# Binding an acidic helix on nitrogen regulatory protein P-II

A protein surface rich in carboxylates is awkward to bind. These groups are comfortable in water, and a partner that covers them must repay the lost hydration with hydrogen bonds or opposite charges, while also fitting the nonpolar side chains between them. That is the problem on this largely helical face of nitrogen regulatory protein P-II, from the Terrabacteria group.

The target sequence is: MKKIEAIIRPIRLEIVKAALADAGITGMTASDVRGSGRPNEERSPFFRGSEYIIYLSPKLKLEVVVRDEDVDLAIEVILENARTGEEGDGKIFVLPIAGAERIRTGETGDAVL

The binder, a nanobody, starts as: QVQLQESGGGLVQAGGSLRLSCAASGTDFIPRAMGWYRQAPGKERELVAGILVLGLTNYADSVKSRFTISRDNAKNTVYLQMNSLKPEDTAVYYCAAKLRLLSPEIYWGQGTQVTVSS

Modelled complex:
């Protein structure tokens, strides 16, 4: 069991959500966040050397928990539907999950997915 | 168009080892799945081993513990380490790749001969 944390463009949420559902991945959580990536290299550095200013811009964090065998499929679905080809497309992180339990029923493990 | 170039085949004595390599080119993105199939004369092509981008592997039962698949995503290359080779491992070995897991498209290499003598 792994958690996928995808930082994507907010405008891409609906298409990514739909594509994940079509792939059979329906349990997901979205949150509005601020994020940065590589510093803007086109900004002129200060006179005495290079200095990068880090800006946090609006991003969407999408969290999905999947079985180990579904991780690569989930990543493919997110990549194909979140990608524009431009800087700022975001990143995907994969985290191990020690356990899961459904609050209503007490079901545990992959059964809650 | 995806192109796959195998190398590392040849003749080896039973109990010996070989390492196959397959480099993928002609694509902007690494294939989501890569692997090895083999075909002996008069038999159907069969899966030997597969590997996904993040390292999830699958092996045919006949090669478990003897063969190890790995990939180097920076070089867009998949490897098959074949140990404890047996005459029944004699076949043409084909590199295979899928750019997308949901696509039915499979790209194939030209094949490399592996011959294990007794």
């Amino acid at each position: 069991m792994k958690k996928i944390e995808a930082i994507i463009r907010p405008i891409r949420l609906e298409i990514v959500k739909a594509a994940l559902a079509d792939a059979g991945i329906t349990g997901m959580t979205a949150s509005d966040v601020r994020g940065s990536g590589r510093p803007n290299e086109e900004r002129s550095p200060f006179f005495r050397g290079s200095e990068y200013i880090i800006y946090l811009s609006p991003k969407l964090k999408l969290e999905v928990v999947v079985r180990d065998e579904d991780v690569d499929l989930a990543i493919e679905v997110i990549l194909e539907n979140a990608r524009t080809g431009e800087e700022g497309d975001g990143k995907i992180f994969v985290l191990p999950i020690a356990g899961a339990e459904r609050i209503r029923t007490g079901e545990t493990g992959d059964a809650v997915l | 168009q995806v192109q796959l170039q195998e190398s590392g085949g040849g003749l080896v004595q039973a109990g010996g080892s070989l390492r196959l390599s397959c480099a993928a080119s002609g694509t902007d993105f690494i294939p989501r799945a890569m692997g090895w199939y083999r075909q002996a004369p008069g038999k159907e092509r069969e899966l030997v081993a597969g590997i996904l981008v993040l390292g999830l592997t699958n092996y045919a039962d006949s090669v478990k513990s003897r063969f190890t698949i790995s990939r180097d995503n920076a070089k867009n290359t998949v490897y098959l380490q074949m140990n404890s080779l047996k005459p029944e491992d004699t076949a043409v070995y084909y590199c295979a790749a899928k750019l997308r897991l949901l696509s039915p498209e499979i790209y194939w290499g030209q094949g490399t001969q592996v011959t294990v003598s007794s």

All structures and binding effects described here come from prediction, not from laboratory tests. Numbering runs sequentially along each chain rather than following an antibody scheme. Mutations are always in the nanobody, and each variant is built on and compared with the baseline, the best design up to that point.

## The loops facing target Asp72 and Glu76

The first variant is Arg32→Ser/Leu54→Val. Arg32, in CDR1, only grazes the target's Asp72, Ile75, Glu76 and Leu79. Leu54, in CDR2, rests against Ile75 and hydrogen-bonds to Asp72 through its backbone. The variant scores below the baseline and has no reliable docked arrangement. Removing a positive charge near acids could be costly, as could shortening a nonpolar side chain, but the effects cannot be separated.

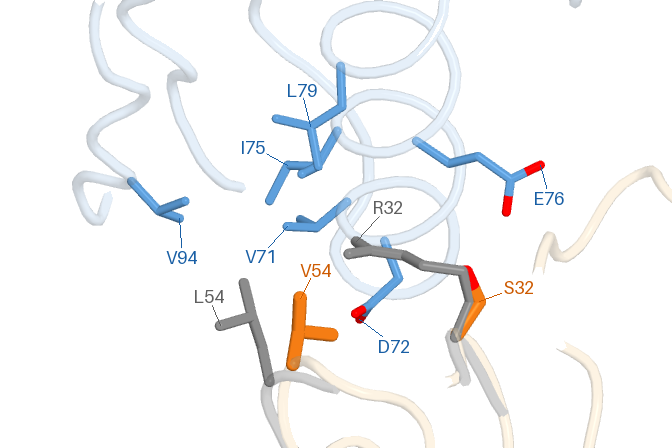
Arg32→Ser/Leu54→Val is overlaid on the earlier pose near target Asp72, Ile75 and Glu76, with old side chains gray, new ones orange and target residues blue. The close-ups each come from a single predicted structure, whose polar contacts are dashed; the text counts only contacts that most of the models share.

Leu101→Thr alters a CDR3 residue that lies against the target's Asp72, Leu73 and Glu76 and makes a backbone hydrogen bond to Glu76. It is predicted to bind worse, and its placement becomes uncertain. This single mutation suggests that the side chain matters: threonine is shorter and more polar, and probably covers the helix less well.

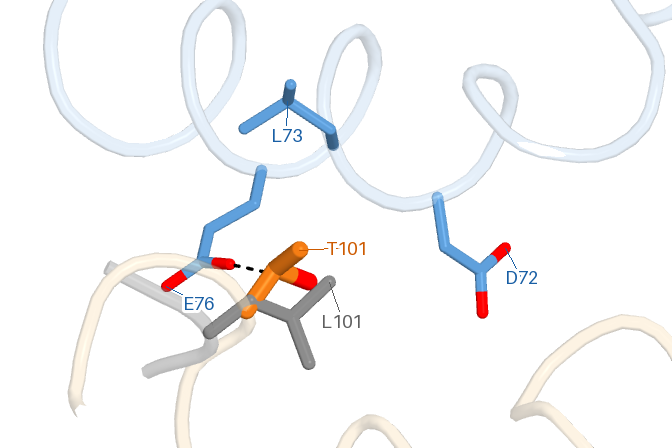
Leu101→Thr is shown with target Asp72, Leu73 and Glu76.

Leu54→Ile/Leu99→Val changes the leucine on target Ile75 and a CDR3 leucine that just brushes target Glu76. The pair scores below the baseline, with no dependable pose. Both replacements branch close to the backbone, so shape may matter even when nonpolar character is kept.

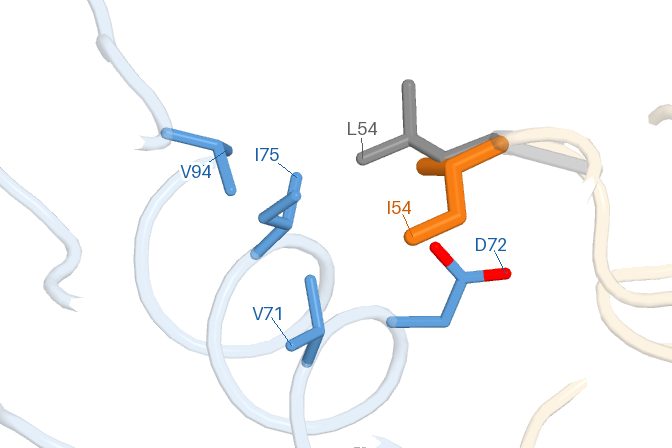
Leu54→Ile is shown with target Val71, Asp72, Ile75 and Val94.

Leu101→Ile/Leu102→Tyr replaces neighboring leucines that both touch the target's Leu73 and bond to its Glu76 through their backbones. Predicted binding is worse, and the model cannot place the nanobody with confidence. Altered branching or added bulk might disturb this stretch of CDR3.

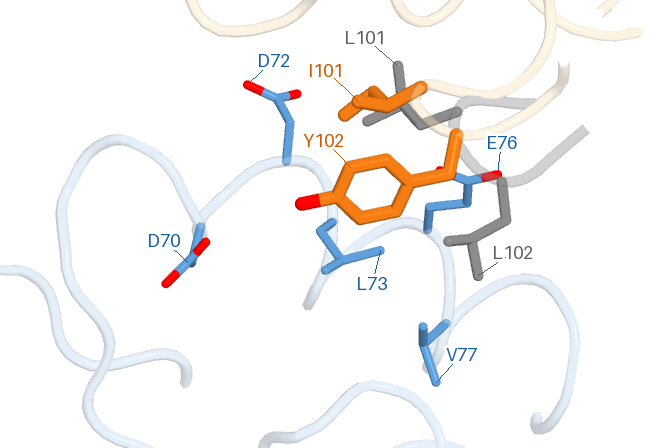
Leu101→Ile/Leu102→Tyr is shown near target Asp72, Leu73, Glu76 and Val77.

## CDR2 and the surface around target Ile75

In Pro31→Ile/Leu54→Phe, the proline has no consistent target contact, while the leucine sits on target Ile75. This variant scores far above the baseline and replaces it, so both mutations carry forward.

Phe54 keeps the backbone bond to Asp72 and spreads across the target's Val71, Asp72, Ile75 and Val94. Elsewhere, nanobody Arg100 gains a salt bridge to target Glu80, and Leu101 loses touch with target Leu73. A broad ring covering a nonpolar patch is a plausible explanation. Ile31 makes no steady contact, though an indirect contribution remains possible.

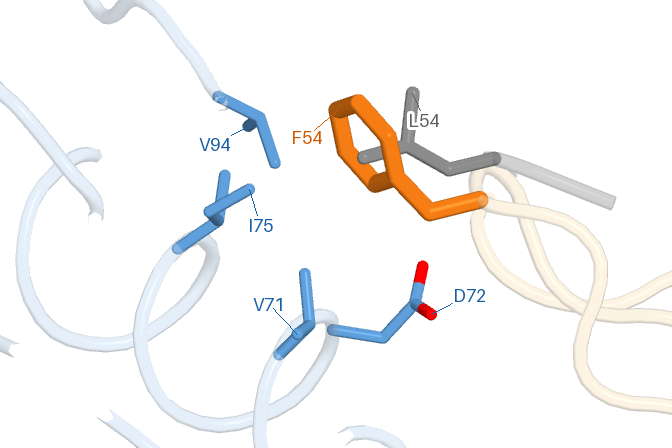
Leu54→Phe is shown with target Val71, Asp72, Ile75 and Val94.

Arg32→His/Leu52→Val changes the arginine skimming the helix and a CDR2 leucine that presses on target Asp72. It is predicted to bind far worse, and no convincing pose emerges. Histidine is shorter than arginine and mostly neutral, and valine has less reach than leucine, so either could leave Asp72 poorly partnered.

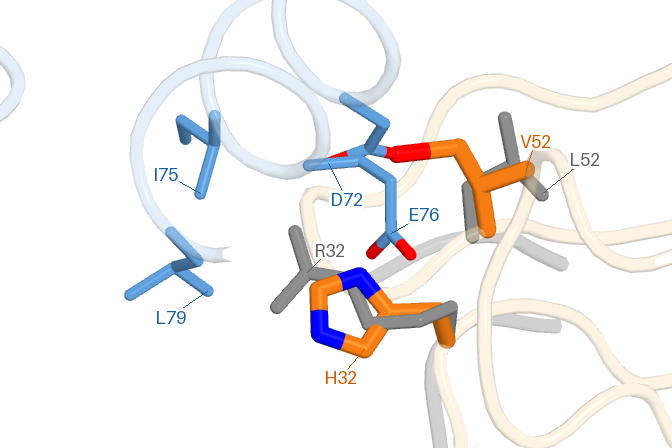
Arg32→His/Leu52→Val is shown with target Asp72, Ile75, Glu76 and Leu79.

Phe54→Tyr/Leu99→Pro adds a hydroxyl to the ring on the target's Val71, Ile75 and Val94, and replaces a leucine that now has no stable contact. The variant scores above the baseline, and both mutations are kept.

Tyr54 makes the same contacts as phenylalanine, and Pro99 only grazes target Glu76. Nanobody Arg32 now packs against target Asp72, and Leu101 regains target Leu73. Proline may stiffen CDR3 helpfully, or tyrosine may suit the polar surroundings, but the contacts do not say which.

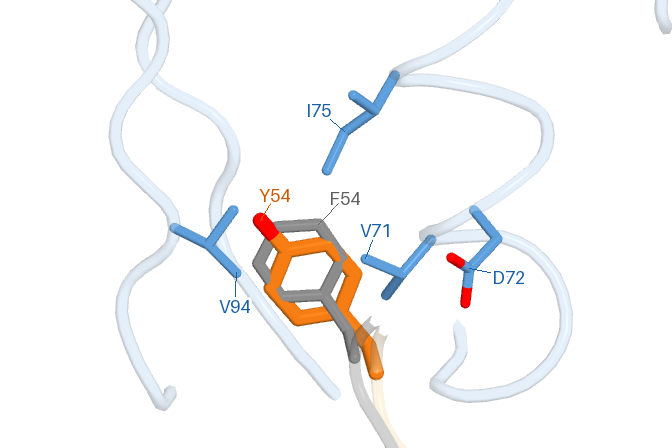
Phe54→Tyr is shown with target Val71, Asp72, Ile75 and Val94.

Tyr54→Lys/Leu101→Tyr changes both that ring and the leucine spanning the target's Asp72, Leu73 and Glu76. The result scores far below the baseline, without a trustworthy pose. Although the site is acidic overall, lysine probably suits the nonpolar patch poorly, and tyrosine may be too bulky at 101.

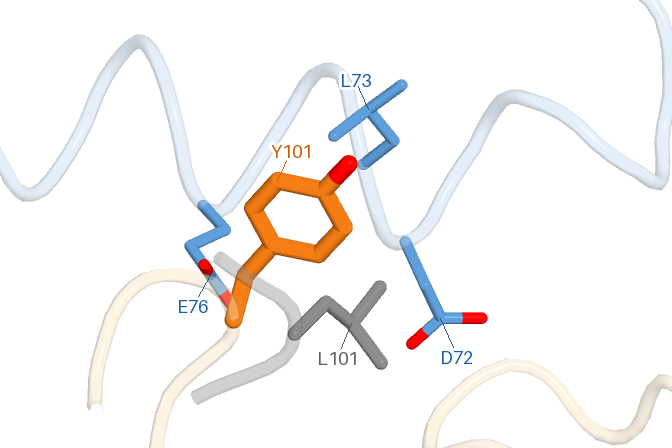
Leu101→Tyr is overlaid on the earlier pose beside target Asp72, Leu73 and Glu76.

## The edges of the site

Phe29→Ser removes a CDR1 ring that leans on Arg83, in a target loop. The variant scores about level with the baseline and is not adopted. Ser29 has no lasting contact, and nanobody Leu101 stops packing on target Glu76. The Arg83 contact therefore seems to contribute little: touching the target does not necessarily make a residue important.

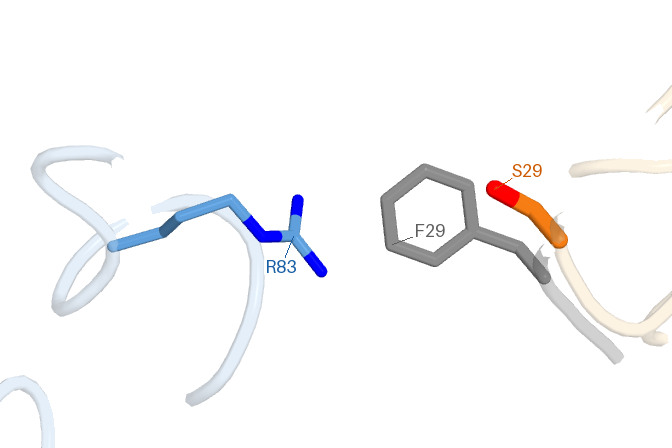
Phe29→Ser is shown with target Arg83.

Leu56→Phe enlarges a CDR2 residue that touches target Glu69. It is predicted to bind better and becomes the baseline. Phe56 contacts the target's Asp68 as well as Glu69, and with only one mutation the gain can be assigned to it. Acidic residues have nonpolar carbons too, and the ring probably covers more of these while leaving the charged tips in water.

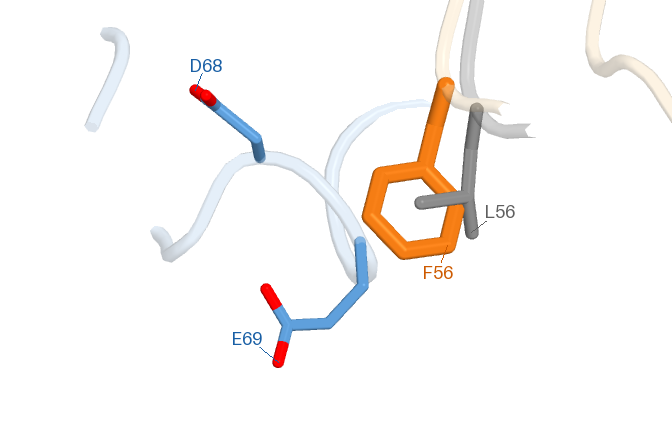
Leu56→Phe is shown with target Asp68 and Glu69.

Tyr54→Ser/Phe56→Tyr alters the ring over target Ile75 and the ring over target Asp68 and Glu69. Predicted binding is far worse, and the docking is uncertain. Serine retains a hydroxyl but little packing surface, which makes it the likelier cause. Tyrosine at 56 cannot be judged separately.

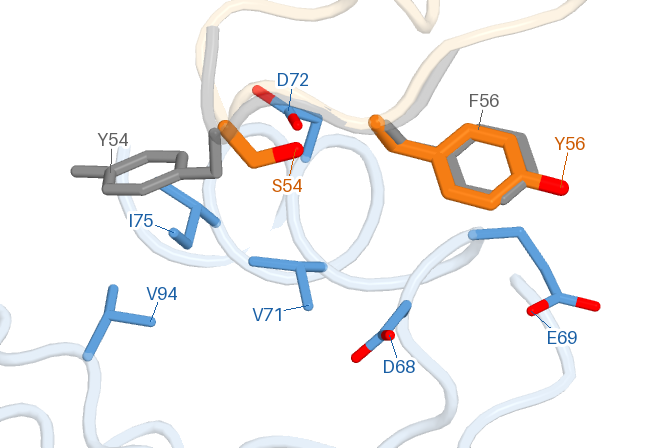
Tyr54→Ser/Phe56→Tyr is overlaid on the earlier pose near target Asp68, Glu69, Ile75 and Val94.

## CDR2 and CDR3 along the helix

Tyr54→Leu/Leu101→Ile restores the original residue where tyrosine covers the nonpolar patch, and reshapes the leucine on the target's Asp72, Leu73 and Glu76. The variant scores far below the baseline.

Leu54 touches only target Val94 and lacks the backbone bond to Asp72. Ile101 keeps its backbone bond to target Glu76 but no longer packs on it. Nanobody Arg32 loses its packing on Asp72, while Arg100 gains packing on target Glu80. The thinner contact at 54 fits a preference for a ring, though Ile101 may share the cost.

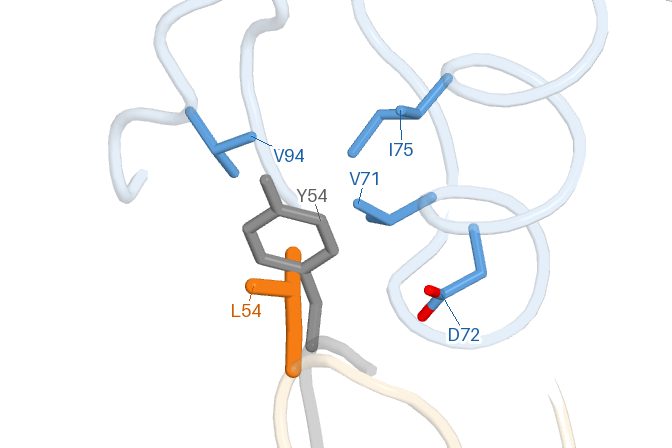
Tyr54→Leu is shown with target Val71, Asp72, Ile75 and Val94.

Leu52→Lys/Val53→Asn changes two residues that meet target Asp72, the leucine by packing and the valine by a backbone hydrogen bond. It is predicted to bind far worse. Neither new residue holds a steady target contact. Polar side chains may look attractive beside an aspartate, but here they possibly unsettle the loop that presents backbone groups to it.

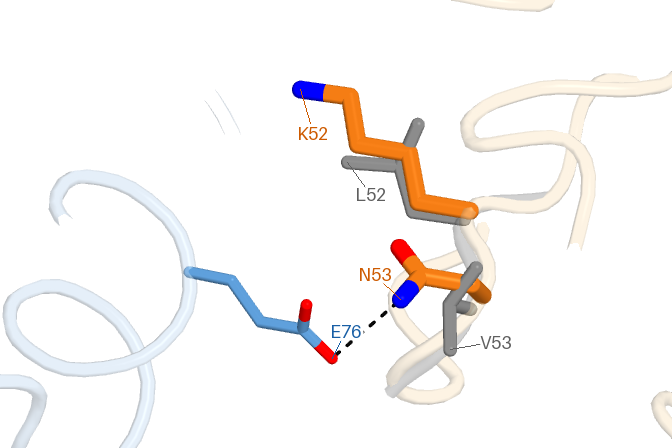
Leu52→Lys/Val53→Asn is shown with target Glu76, with the old binder overlaid on the new pose.

Val53→Ile/Arg100→Lys changes the valine bonded to target Asp72 and the arginine paired with target Glu80. Predicted binding is essentially unchanged, and the baseline stays. Ile53 preserves the backbone bond and Lys100 preserves the salt bridge, which suggests that similar side chains can do both jobs.

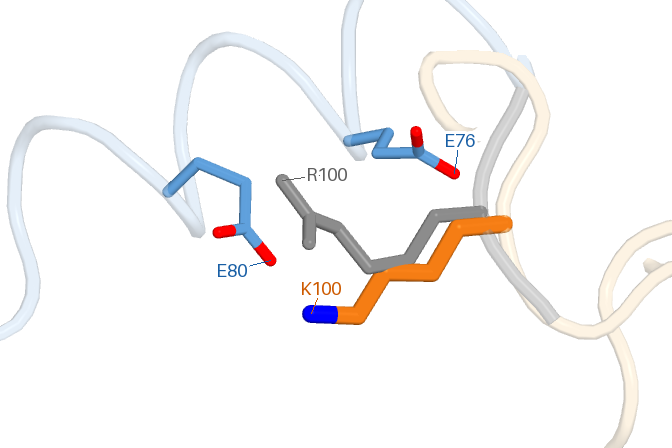
Arg100→Lys is shown with target Glu76 and Glu80.

Val53→Ile/Leu102→Thr pairs the same mutation beside target Asp72 with one at the leucine that touches target Leu73 and bonds to Glu76. This also scores about the same as the baseline and is not carried forward. Both backbone bonds survive. Thr102 gives up the Leu73 packing but adds a hydrogen bond to Glu76, perhaps an even trade.

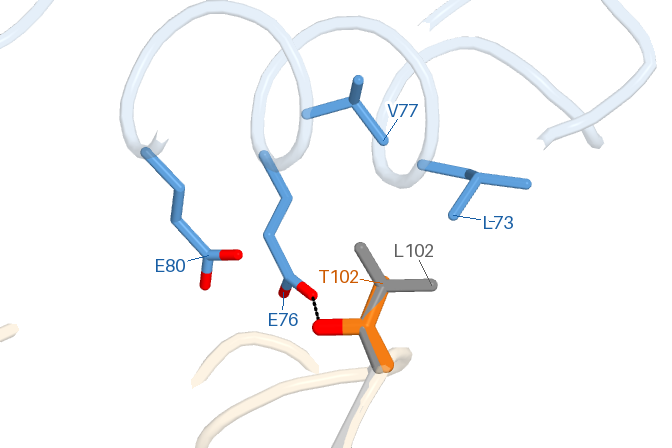
Leu102→Thr is shown with target Leu73, Glu76, Val77 and Glu80.

Phe56→Leu/Arg100→Gly removes the ring on the target's Asp68 and Glu69 and the side chain bridging to its Glu80. The pair scores far below the baseline.

Leu56 reaches only Glu69, and Gly100 merely brushes target Glu76. Nanobody Arg32 loses both packing and a salt bridge with target Asp72, and Leu101 loses target Leu73. Reversing the earlier gain at 56 probably explains part of the drop, and the missing charge or glycine's flexibility may explain the rest.

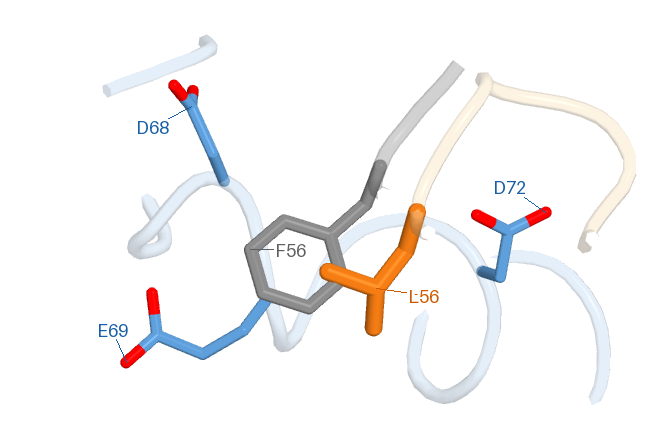
Phe56→Leu is shown with target Asp68, Glu69 and Asp72.

Tyr54→Asp/Arg100→Leu replaces the ring on the nonpolar patch and the partner of target Glu80. It is predicted to bind far worse, with no credible pose. Aspartate would bring a negative charge close to target Asp72, and leucine cannot form a salt bridge, so both plausibly contribute.

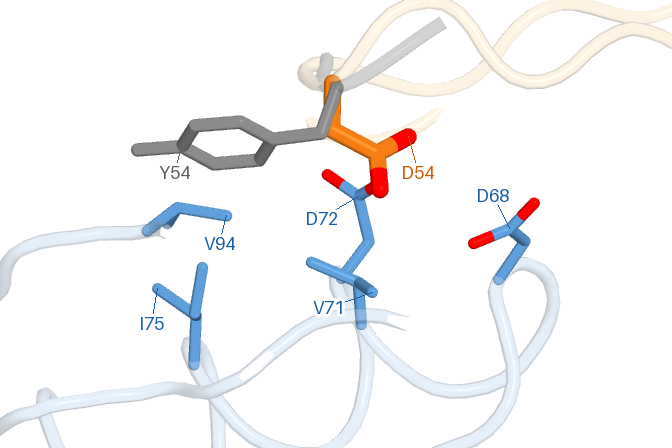
Tyr54→Asp is overlaid on the earlier pose near target Asp68, Val71, Asp72, Ile75 and Val94.

Leu52→Lys/Leu101→Arg puts positive charges in place of two leucines that contact target Asp72, with Leu101 also touching Leu73 and Glu76. The variant scores far below the baseline.

Lys52 lies against Asp72 and Arg101 against Leu73 and Glu76, but neither forms a salt bridge. Nanobody residues 101 and 102 lose their backbone bonds to Glu76, Leu102 and Arg32 lose packing, and Arg100 ends up near the like-charged target Arg83. The added charges appear to disrupt the fit without earning ion pairs in return.

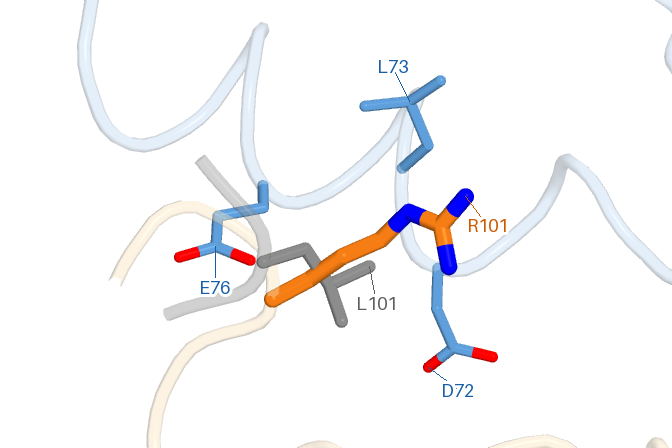
Leu101→Arg is shown with target Asp72, Leu73 and Glu76.

## What this surface asks of a binder

The best design carries Pro31→Ile/Leu54→Tyr/Leu56→Phe/Leu99→Pro. It is predicted to bind far better than the starting nanobody, and its interface is modelled with confidence.

Its sequence is: QVQLQESGGGLVQAGGSLRLSCAASGTDFIIRAMGWYRQAPGKERELVAGILVYGFTNYADSVKSRFTISRDNAKNTVYLQMNSLKPEDTAVYYCAAKPRLLSPEIYWGQGTQVTVSS

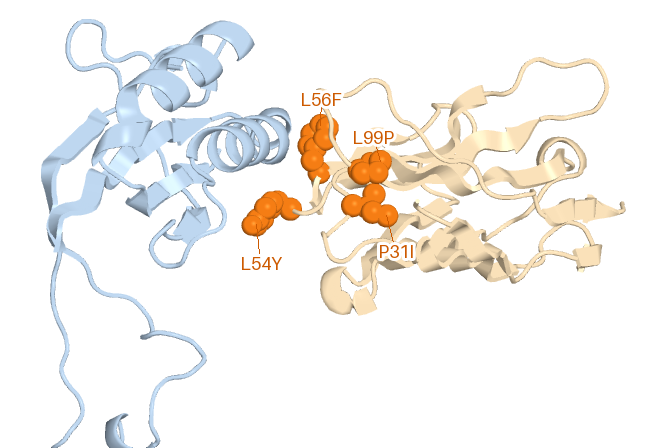
The whole final complex is shown with the target pale blue, the binder pale orange and side chains that differ from the start as orange spheres.

The predictions favor a binder that meets the central acids with backbone hydrogen bonds: from nanobody positions 53 and 54 to target Asp72, and from 101 and 102 to target Glu76. Around these they favor an aromatic ring at 54 over the target's Val71, Ile75 and Val94, and phenylalanine at 56 over its Asp68 and Glu69. Leucine is favored at 101, against target Leu73, and is the safest choice at 52. Ile31 and Pro99 arrived alongside other mutations, so their own value is unresolved.

Positive charge appears useful where it can pair. In the final model, nanobody Arg32 forms salt bridges with target Asp72 and Glu76, and Arg100 with target Glu80, where lysine also seems to serve. There is room for serine at 29, and apparently for isoleucine at 53 and threonine at 102.

The predictions disfavor threonine at 101 and, on the evidence of paired mutations, small or charged residues at 54, loss of the positive charge at 32 or 100, and new charges at 52 or 101. Acidic as this target is, those packing positions seem best left to nonpolar side chains that fit.